# Designing a Minibinder Against a Bacterial CobQ/CobB/MinD/ParA-Type Domain

The target is a CobQ/CobB/MinD/ParA nucleotide binding domain-containing protein from Bacteria.

Target sequence: MAYVIALAGKGGTGKTSIAALTVKYLMEKKKKPVLAVDADSNSCLNDALGVNVHATIGQLREESLQTIRSGADRPGGMSMEQLFDYQVQQSVVEAKGFDLMVMGRPEGPGCYCAANNIIRKYTDKLSETYSYVVIDNEAGMEHLSRRTTHKVDLLLIVSDPTVRGVRTAKRIDGLVKELELDVAKHALIINRVSGGEGEELRKLAEEMGITVAGLVPQDHQIFEYDLQGKGIVELPADSIAVTALYGILNSFSIG

Starting binder sequence: MTKEEKERIERELSRLAKKHGITRQYEFLRRTLYKQAGDDSPETIKRILYILGHFIEDVVKRR

Structure prediction before any mutation:
């Protein structure tokens, strides 16, 4: 079975940066096939990973519905299952050390189900090809509900370095129980820390009953790479964000 | 189609997938289609090879 790491957090927390650096960690330290999944329609995981996206699963699905309505046949008379597999592979971007799949913004009534359906339907197929899957989720985590996905091995909740951010992270952490998610481990990362507030916020989170995996400092190199259009997957080994996140990830038994 | 013809076409499709940087996407789809088909009749093989050729064409067109 593939080891599944999910990230969750509100916009503006740097969650997508943490997701990209998690992919960097896996490709560098595990050296086994990694799939990155962009399941947050408001994120640009591809930019953080330094790759171009030519098609999303949502886009390809909508185009196929238009083709079916017009009466045109797909090549070779593909069944609906074959068409789905065809579309998934059309959406995949091959990169150095990982592959990327982008769910996109769905246009139809099944938008919440797209990521869950792919993960659930492809669980065994993904495990044949990838050793690790990193999923960049929206804060609500409805795509990870117990009925619609398999077990998540590690859920990392990402917060900005504010009291409000930690309180929001507590609410997100509470969804694990409320949605009956099958999550082996879950923990908080307090991101973009710039001073002593990090330890105060760690204490607050722990008083609220949240397991804190660690603190990631604000790293100006992330801004510089973004400005230059470079993927942060290429950050040097001495990046303070890279160093901190690797220390956090080393503390888990990532299989 | 003959066994020799099948092998020649598969070699060319694999070459094209490599040329366009979609080897892993192509191989994943190829394995999945053969597994879903459940047989290796000449008609089934022809159909799968046609789908794979079109897949490469579709990916190249979009890029």
């Amino acid at each position: 079975m593939a080891y599944v790491i999910a990230l969750a957090g509100k916009g503006g927390t740097g969650k997508t940066s943490i997701a990209a650096l998690t992919v960097k960690y896996l490709m560098e330290k595990k050296k086994k096939p990694v799939l990155a999944v962009d399941a947050d329609s408001n994120s640009c995981l591809n930019d953080a990973l330094g790759v171009n996206v030519h098609a999303t699963i949502g886009q390809l699905r909508e185009e196929s519905l238009q083709t079916i309505r017009s009466g045109a046949d797909r090549p070779g008379g593909m069944s609906m299952e074959q068409l789905f597999d065809y579309q998934v592979q059309q959406s995949v971007v091959e990169a150095k050390g990982f592959d990327l799949m982008v769910m996109g913004r769905p246009e139809g009534p099944g938008c919440y189900c797209a990521a869950n359906n792919i993960i659930r339907k492809y669980t065994d197929k993904l495990s044949e090809t990838y050793s690790y899957v990193v999923i960049d989720n929206e804060a609500g985590m409805e795509h990870l509900s117990r009925r619609t996905t398999h077990k998540v091995d590690l859920l990392l909740i990402v917060s900005d370095p504010t009291v409000r951010g930690v309180r929001t992270a507590k609410r997100i952490d509470g969804l694990v129980k409320e949605l009956e998610l099958d999550v082996a481990k879950h923990a908080l990362i307090i991101n973009r820390v710039s001073g002593g507030e990090g330890e105060e916020l760690r204490k607050l989170a722990e008083e609220m009953g949240i397991t804190v995996a660690g603190l990631v400092p604000q790293d100006h190199q992330i801004f510089e790479y973004d400005l230059q259009g470079k993927g942060i997957v290429e950050l040097p080994a001495d990046s303070i964000a890279v160093t901190a996140l690797y220390g956090i990830l080393n503390s888990f038994s990532i299989g | 189609m003959t066994k020799e013809e099948k092998e020649r076409i598969e070699r060319e499709l694999s070459r094209l997938a490599k040329k366009h940087g979609i080897t892993r996407q192509y191989e994943f789809l190829r394995r999945t289609l053969y597994k879903q088909a459940g047989d290796d009749s000449p008609e089934t093989i022809k159909r799968i090879l046609y789908i794979l050729g079109h897949f490469i064409e579709d990916v190249v067109k979009r890029r």

Everything said here about structure and binding comes out of a structure prediction model; none of it has been measured at the bench.

## F55W

The predicted verdict on F55W is reduced binding, and by a large margin. The incumbent, meaning the best design so far, is still the starting binder. Its F55 sits on helix 3, packs against Y86, Q89 and Q90 of the target, and makes a hydrogen bond to Y86 through its own backbone. With tryptophan there, the model no longer settles on a placement it trusts, so there are no new contacts to read. Tryptophan is also aromatic but bulkier, and the extra size may not be accommodated in this background. The incumbent stays.

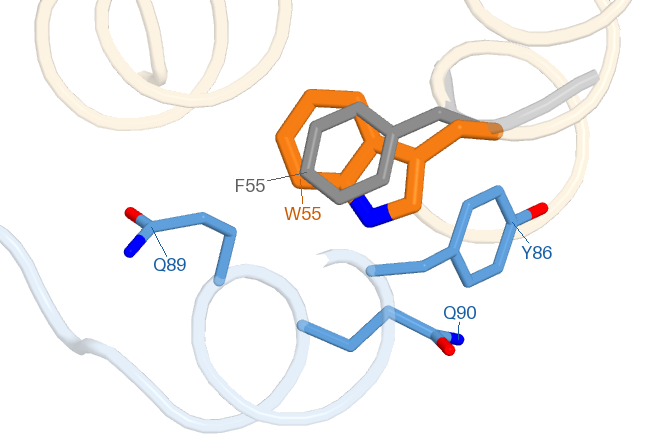
Close-up of F55W laid onto the earlier design's pose, with the old side chain in gray, the new one in orange and target residues Y86, Q89 and Q90 in blue. Each close-up shows one of several predicted models, with close polar atoms joined by dashes; the text goes by what most predictions agree on, which may be fewer bonds.

## H54M+R62W

H54M+R62W probably impairs binding, again by a large margin. Both positions are on helix 3. In the incumbent, H54 packs on the target's P75 and hydrogen-bonds to Y86 through both side chain and backbone. R62 packs on the target's H54 and A55 and forms a salt bridge with E63. The double mutant has no reliable predicted placement. One plausible factor is that neither methionine nor tryptophan carries a charge, so nothing at position 62 can pair with E63. The two mutations come together, though, so the blame can't be divided. The starting binder remains the incumbent.

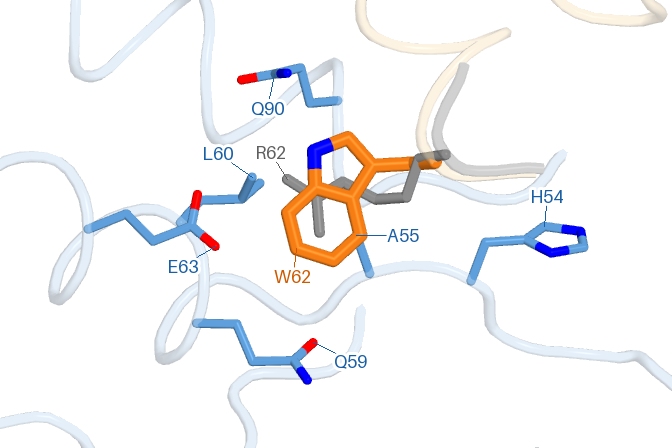
Close-up of R62W, drawn with target residues H54, A55, Q59, L60, E63 and Q90.

## R62N

With R62N in place, the binder is predicted to underperform the incumbent by a wide margin. Here position 62 changes alone. The arginine's salt bridge to E63 and its packing on the target's H54 and A55 are what's at stake, and the model can't place the asparagine version with confidence. Asparagine is polar but shorter and uncharged, so it cannot replace the salt bridge, which may be part of the problem. The design is set aside.

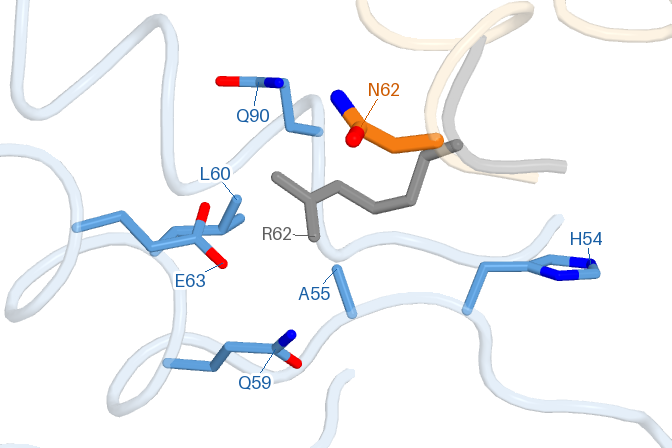
Close-up of R62N laid onto the earlier design's pose, with target residues H54, A55, Q59, L60, E63 and Q90.

## I22R+Q25Y

The predicted outcome of I22R+Q25Y for engagement of the target is a loss, and a large one. Both residues lie near the start of helix 2. I22 does little in the incumbent beyond grazing E94. Q25 does much more: its side chain hydrogen-bonds to the backbone of Q89 and V92, it packs on V92 and E94, and its own backbone hydrogen-bonds to E94. The double mutant yields no dependable pose. Tyrosine is much larger than glutamine and may crowd this spot, but the new arginine next door could matter just as much. The incumbent is unchanged.

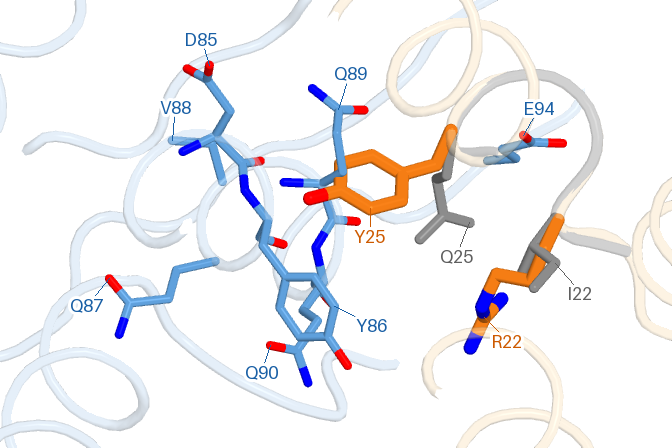
Close-up of I22R and Q25Y laid onto the earlier design's pose, with target residues D85, Y86, Q87, V88, Q89, Q90 and E94.

## Y50W

The predicted verdict on Y50W is strongly reduced binding. Y50, on helix 3, packs against P75 and G76 in a loop of the target. Tryptophan keeps the aromatic character and adds bulk, yet the model loses its confident placement of the binder. The likeliest simple reading is that the larger ring system suits this loop less well than tyrosine does, though without a trusted pose that stays a guess. The starting binder carries on.

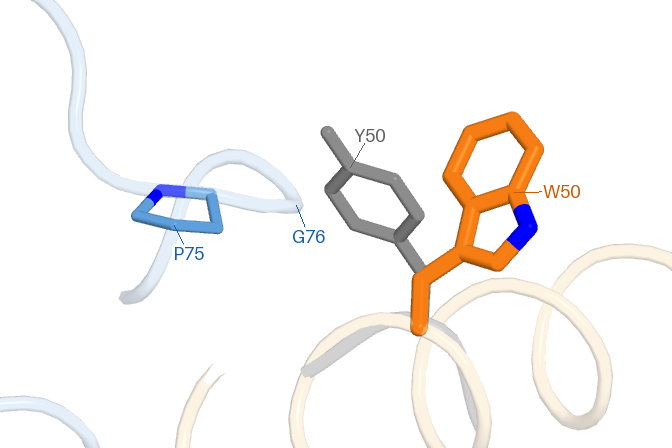
Close-up of Y50W laid onto the earlier design's pose, with target residues P75 and G76.

## I22V+R47H

I22V+R47H probably impairs binding, with a large predicted drop. I22V trims a residue that only brushes E94. R47, on helix 3, has a more definite job: its side chain hydrogen-bonds to the backbone of G76 in the target's loop. The model offers no believable arrangement for the pair. Histidine is shorter than arginine and may not reach the same partner, but this design doesn't separate the two mutations. The incumbent holds.

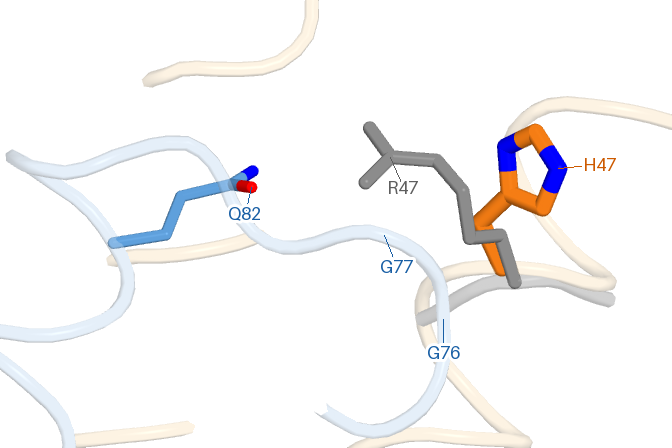
Close-up of R47H laid onto the earlier design's pose, with target residues G76, G77 and Q82.

## R47T

With R47T in place, the binder is predicted to underperform the incumbent, once more by a lot. This time position 47 changes by itself, so the result belongs to it. Threonine can form hydrogen bonds, but it is far shorter than arginine, and the contact with the backbone of G76 is probably out of its reach. The prediction gives no clear pose to check that against. The starting binder is still the one to beat.

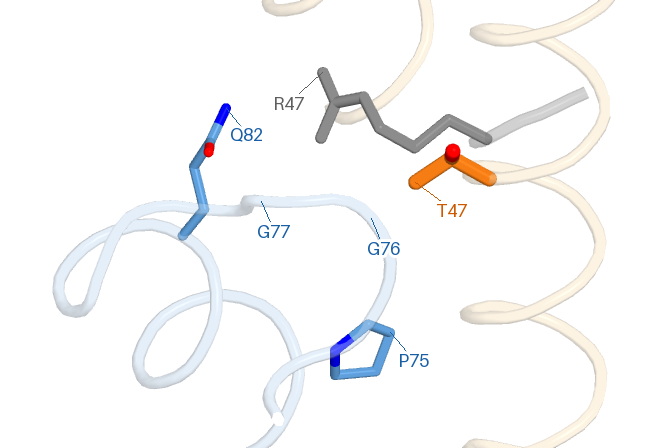
Close-up of R47T, with target residues P75, G76, G77 and Q82.

## L29I+L33I

The predicted outcome of L29I+L33I for engagement of the target is a heavy loss. These leucines sit on helix 2, facing a helix of the target. L29 packs on D85, Y86 and Q89, and L33 packs on Q82. Isoleucine is just as greasy and has the same number of atoms, but it branches closer to the backbone. That change of shape may be enough to spoil the packing. The model doesn't commit to a pose, and neither swap is tested alone here. The design isn't carried forward.

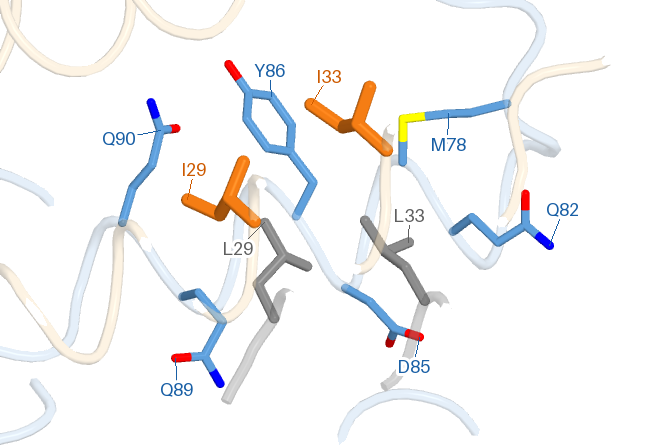
Close-up of L29I and L33I, with target residues M78, Q82, D85, Y86, Q89 and Q90.

## F55Q

The predicted verdict on F55Q is greatly reduced binding. We're back at the helix 3 position that packs on Y86, Q89 and Q90. Glutamine is polar and has no ring, so it probably can't supply the same packing surface. The backbone hydrogen bond to Y86 doesn't depend directly on the side chain, but with no trustworthy placement we can't say whether it survives. The incumbent keeps its phenylalanine.

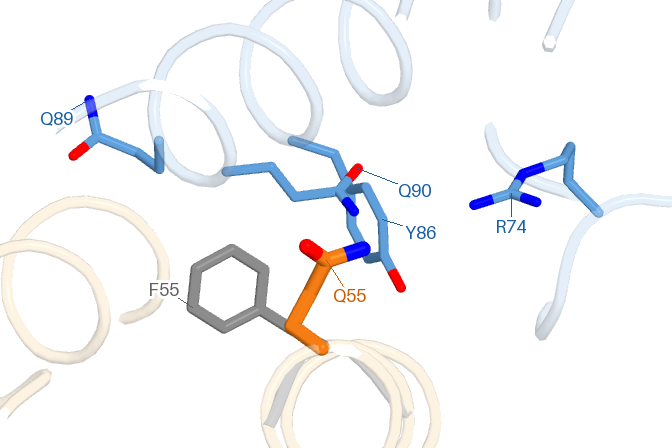
Close-up of F55Q laid onto the earlier design's pose, with target residues R74, Y86, Q89 and Q90.

## R62L

R62L probably impairs binding, and the predicted damage is large. Leucine could in principle still pack near the target's H54 and A55, but it has no charge to offer E63. Losing that salt bridge is a reasonable suspect. The binder's position on the target is again left unresolved, so the contacts can't confirm it. The starting binder stays in front.

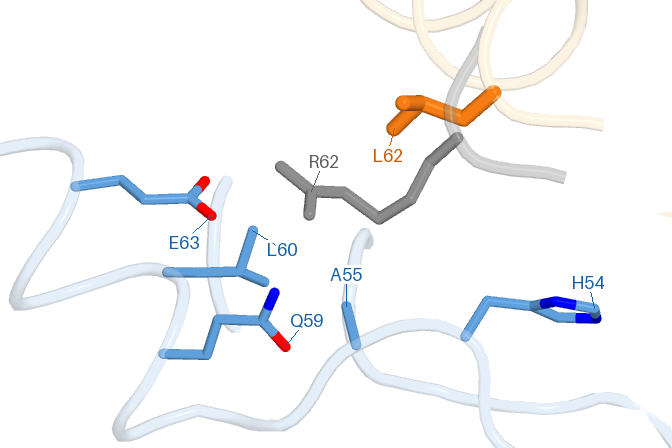
Close-up of R62L laid onto the earlier design's pose, with target residues H54, A55, Q59, L60 and E63.

## L29I+I51K

With L29I+I51K in place, the binder is predicted to fall far short of the incumbent. L29 is the helix 2 leucine resting on D85, Y86 and Q89. I51, on helix 3, packs on M78 and Y86. Replacing a greasy isoleucine with a charged lysine probably weakens that packing, but the L29I change arrives with it and the two can't be told apart. The model finds no pose it can stand behind. Nothing is carried forward.

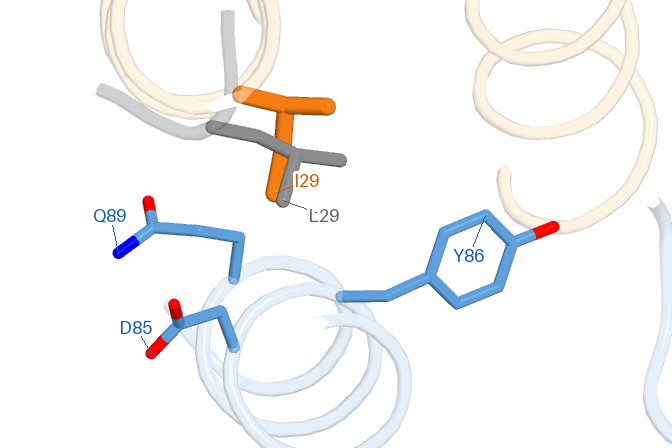
Close-up of L29I, with target residues D85, Y86 and Q89.

## R24K+F28L

The predicted outcome of R24K+F28L for engagement of the target is a large loss. On helix 2, R24 is one of the busiest residues: its side chain forms salt bridges with E94 and D99 and hydrogen-bonds to the backbone of A95, while its own backbone hydrogen-bonds to E94. F28 packs on Q89, Y122, K125 and T129. Lysine keeps the positive charge but has fewer hydrogen-bonding groups, and leucine gives up the aromatic ring. Either could contribute, and the model supplies no firm pose to decide between them. The incumbent is unchanged.

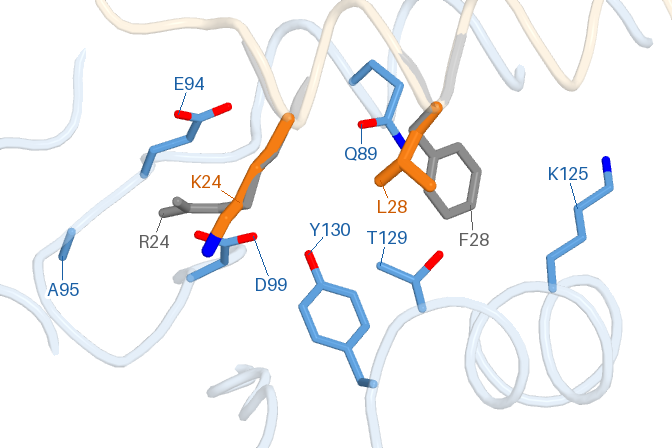
Close-up of R24K and F28L laid onto the earlier design's pose, with target residues Q89, E94, A95, D99, K125, T129 and Y130.

## Q25D+R62D

The predicted verdict on Q25D+R62D is sharply reduced binding. Both mutations bring in negative charge close to negative charge on the target. Q25 lies against V92 and E94, and R62 pairs with E63. Repulsion is the natural inference, particularly at 62, where a salt bridge partner becomes a like charge. Still, the mutations come as a pair, and the model cannot place the result securely. The starting binder remains the incumbent.

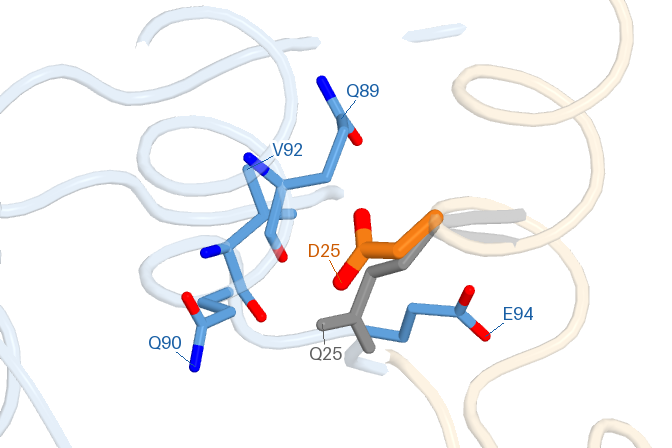
Close-up of Q25D laid onto the earlier design's pose, with target residues Q89, Q90, V92 and E94.

## Q36N

Q36N probably improves binding, by a clear predicted margin. Q36 is on helix 2, where it packs on E81 and hydrogen-bonds to D85. Asparagine is one carbon unit shorter, and in the new pose it only skims E81, D85 and K125. So the design scores as better while this residue touches the target less. The contacts don't explain the gain, and it's best to leave it there. Q36N becomes the new incumbent.

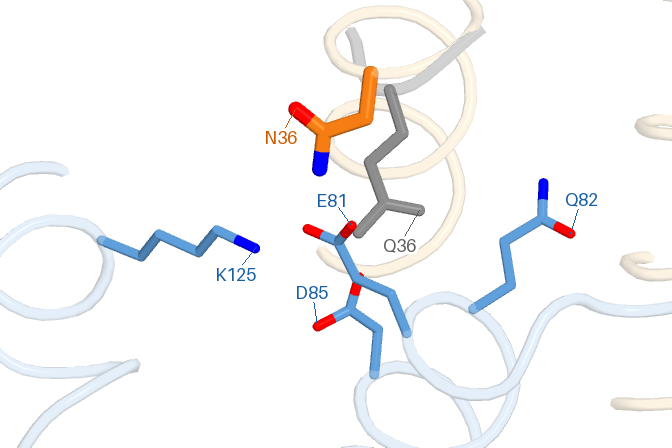
Close-up of Q36N, with target residues E81, Q82, D85 and K125.

## F55W, on the Q36N background

With F55W in place, the binder is predicted to underperform the incumbent, plainly but not drastically. This is the same mutation as before on a different background, and now there is a pose to read. W55 packs on Y86, Q89 and Q90, just as F55 does. The hydrogen bond changes character: F55 bonds to Y86 through its backbone, whereas W55 uses its side chain to reach the backbone of Y86. Elsewhere, Q25 loses its side-chain bond to the backbone of Q89 and its own backbone bond to E94. Those losses may account for the deficit. Q36N stays the incumbent.

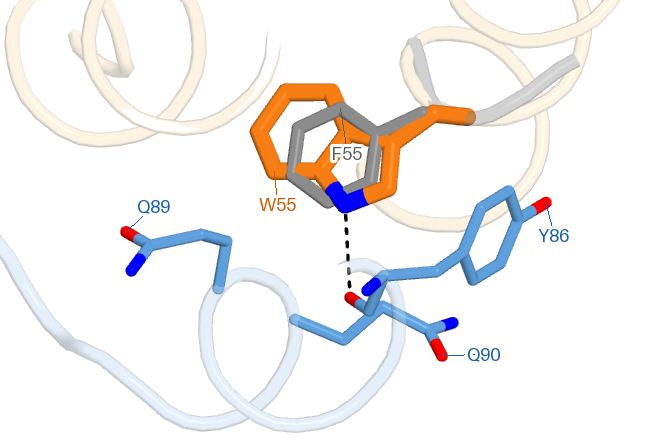
Close-up of F55W on the Q36N background, with target residues Y86, Q89 and Q90.

## F28N+F55W

The predicted outcome of F28N+F55W for engagement of the target is a clear improvement. W55 makes the same contacts as in the F55W design: packing on Y86, Q89 and Q90, and a side-chain hydrogen bond to the backbone of Y86. At 28, the phenylalanine's packing on Q89, Y122, K125 and T129 shrinks to Q89 alone. Since F55W by itself falls short on this same background, adding F28N is what turns the result around, at least alongside W55. Asparagine is smaller and polar, which may suit these largely polar surroundings better, but the contact list alone wouldn't predict a gain. The incumbent now carries F28N, Q36N and F55W.

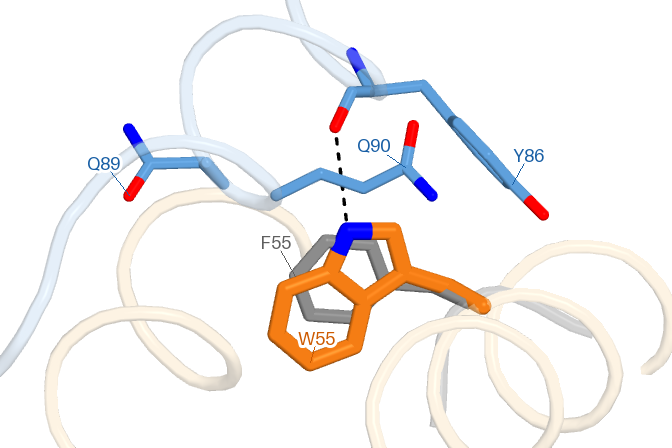
Close-up of F55W in the F28N+F55W design, with target residues Y86, Q89 and Q90.

## R24Q

The predicted verdict on R24Q is severely reduced binding. In the incumbent, R24 forms a salt bridge with D99, packs on E94, hydrogen-bonds through its side chain to the backbone of A95 and through its backbone to E94. With glutamine, the binder moves to a different pose and residue 24 has no lasting contact with the target. Glutamine is polar but uncharged, so it can't hold the salt bridge, and that may be what costs the binder its position. The incumbent stays.

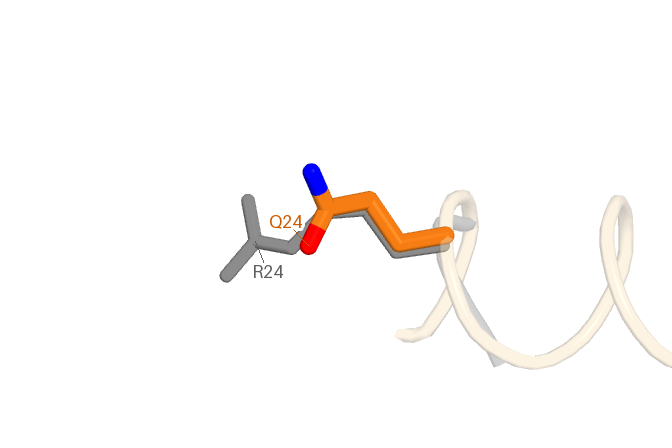
Close-up of R24Q with the old binder laid onto the new pose, where no target residue is close enough to be drawn.

## Q25P

Q25P probably improves binding, by a clear predicted margin. Q25 packs on V92 and hydrogen-bonds through its side chain to the backbone of Q89 and V92. Proline can't make those side-chain bonds, but it packs on both Q89 and V92. Its compact, nonpolar ring may suit V92, and proline is generally tolerated near the start of a helix, where this residue sits. Whether that outweighs two hydrogen bonds isn't something the contacts can settle. Q25P is carried forward.

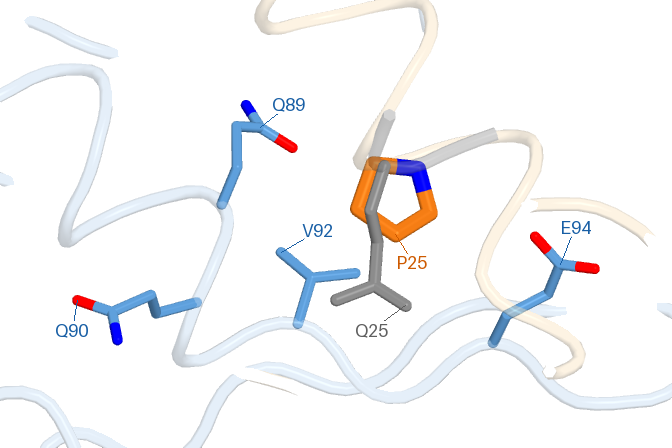
Close-up of Q25P, with target residues Q89, Q90, V92 and E94.

## The best design

The overall best design carries Q25P, F28N, Q36N and F55W, and is predicted to bind far better than the starting binder.

Final binder sequence: MTKEEKERIERELSRLAKKHGITRPYENLRRTLYKNAGDDSPETIKRILYILGHWIEDVVKRR

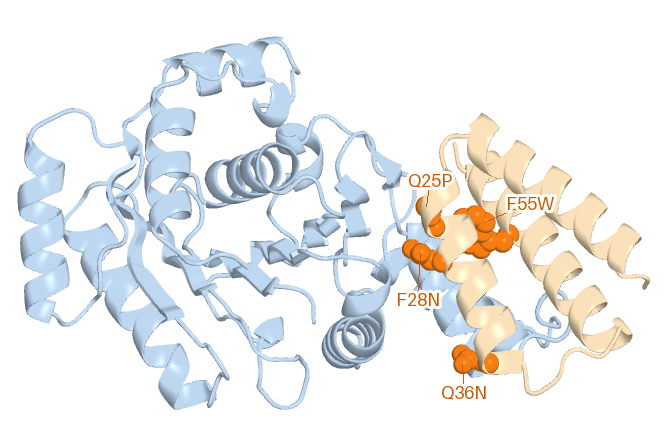
The whole final complex, with the target in pale blue, the binder in pale orange and the side chains that differ from the start as orange spheres.

## What this target wants from a binder

The predictions favor two helices working together, with positive charge at the edges and well-shaped packing in between.

Start with the charges. Position 24 favors arginine, facing E94 and D99: glutamine alone loses badly, and lysine loses in company with F28L. Position 62 favors arginine opposite E63. Asparagine and leucine each fail there alone, and tryptophan and aspartate fail in pairs. Avoid neutral or acidic replacements at either site. K35 also pairs with E128, though no mutation tests it.

Between them, Y86 and Q89 are the surface to cover. Leucines at 29 and 33 and isoleucine at 51 provide the greasy packing, and their replacements lose, though only ever in combination. Position 55 favors a large aromatic: glutamine fails, and tryptophan pays off only together with asparagine at 28. Tyrosine is favored over tryptophan at 50, by the P75 and G76 loop. Arginine is favored at 47, even though its bond to G76 is absent from the final interface.

Positions 25, 28 and 36 show that more contact isn't always better. Compact proline, asparagine and asparagine win there, each touching the target less or bonding to it less than the residue it replaces.

One caution belongs with all of this. F55W has no trusted pose on the starting binder, gets one once Q36N is present, and becomes part of a winner with F28N. A mutation's predicted value depends on its background, so the early losses are evidence about that starting binder first, and about the target second.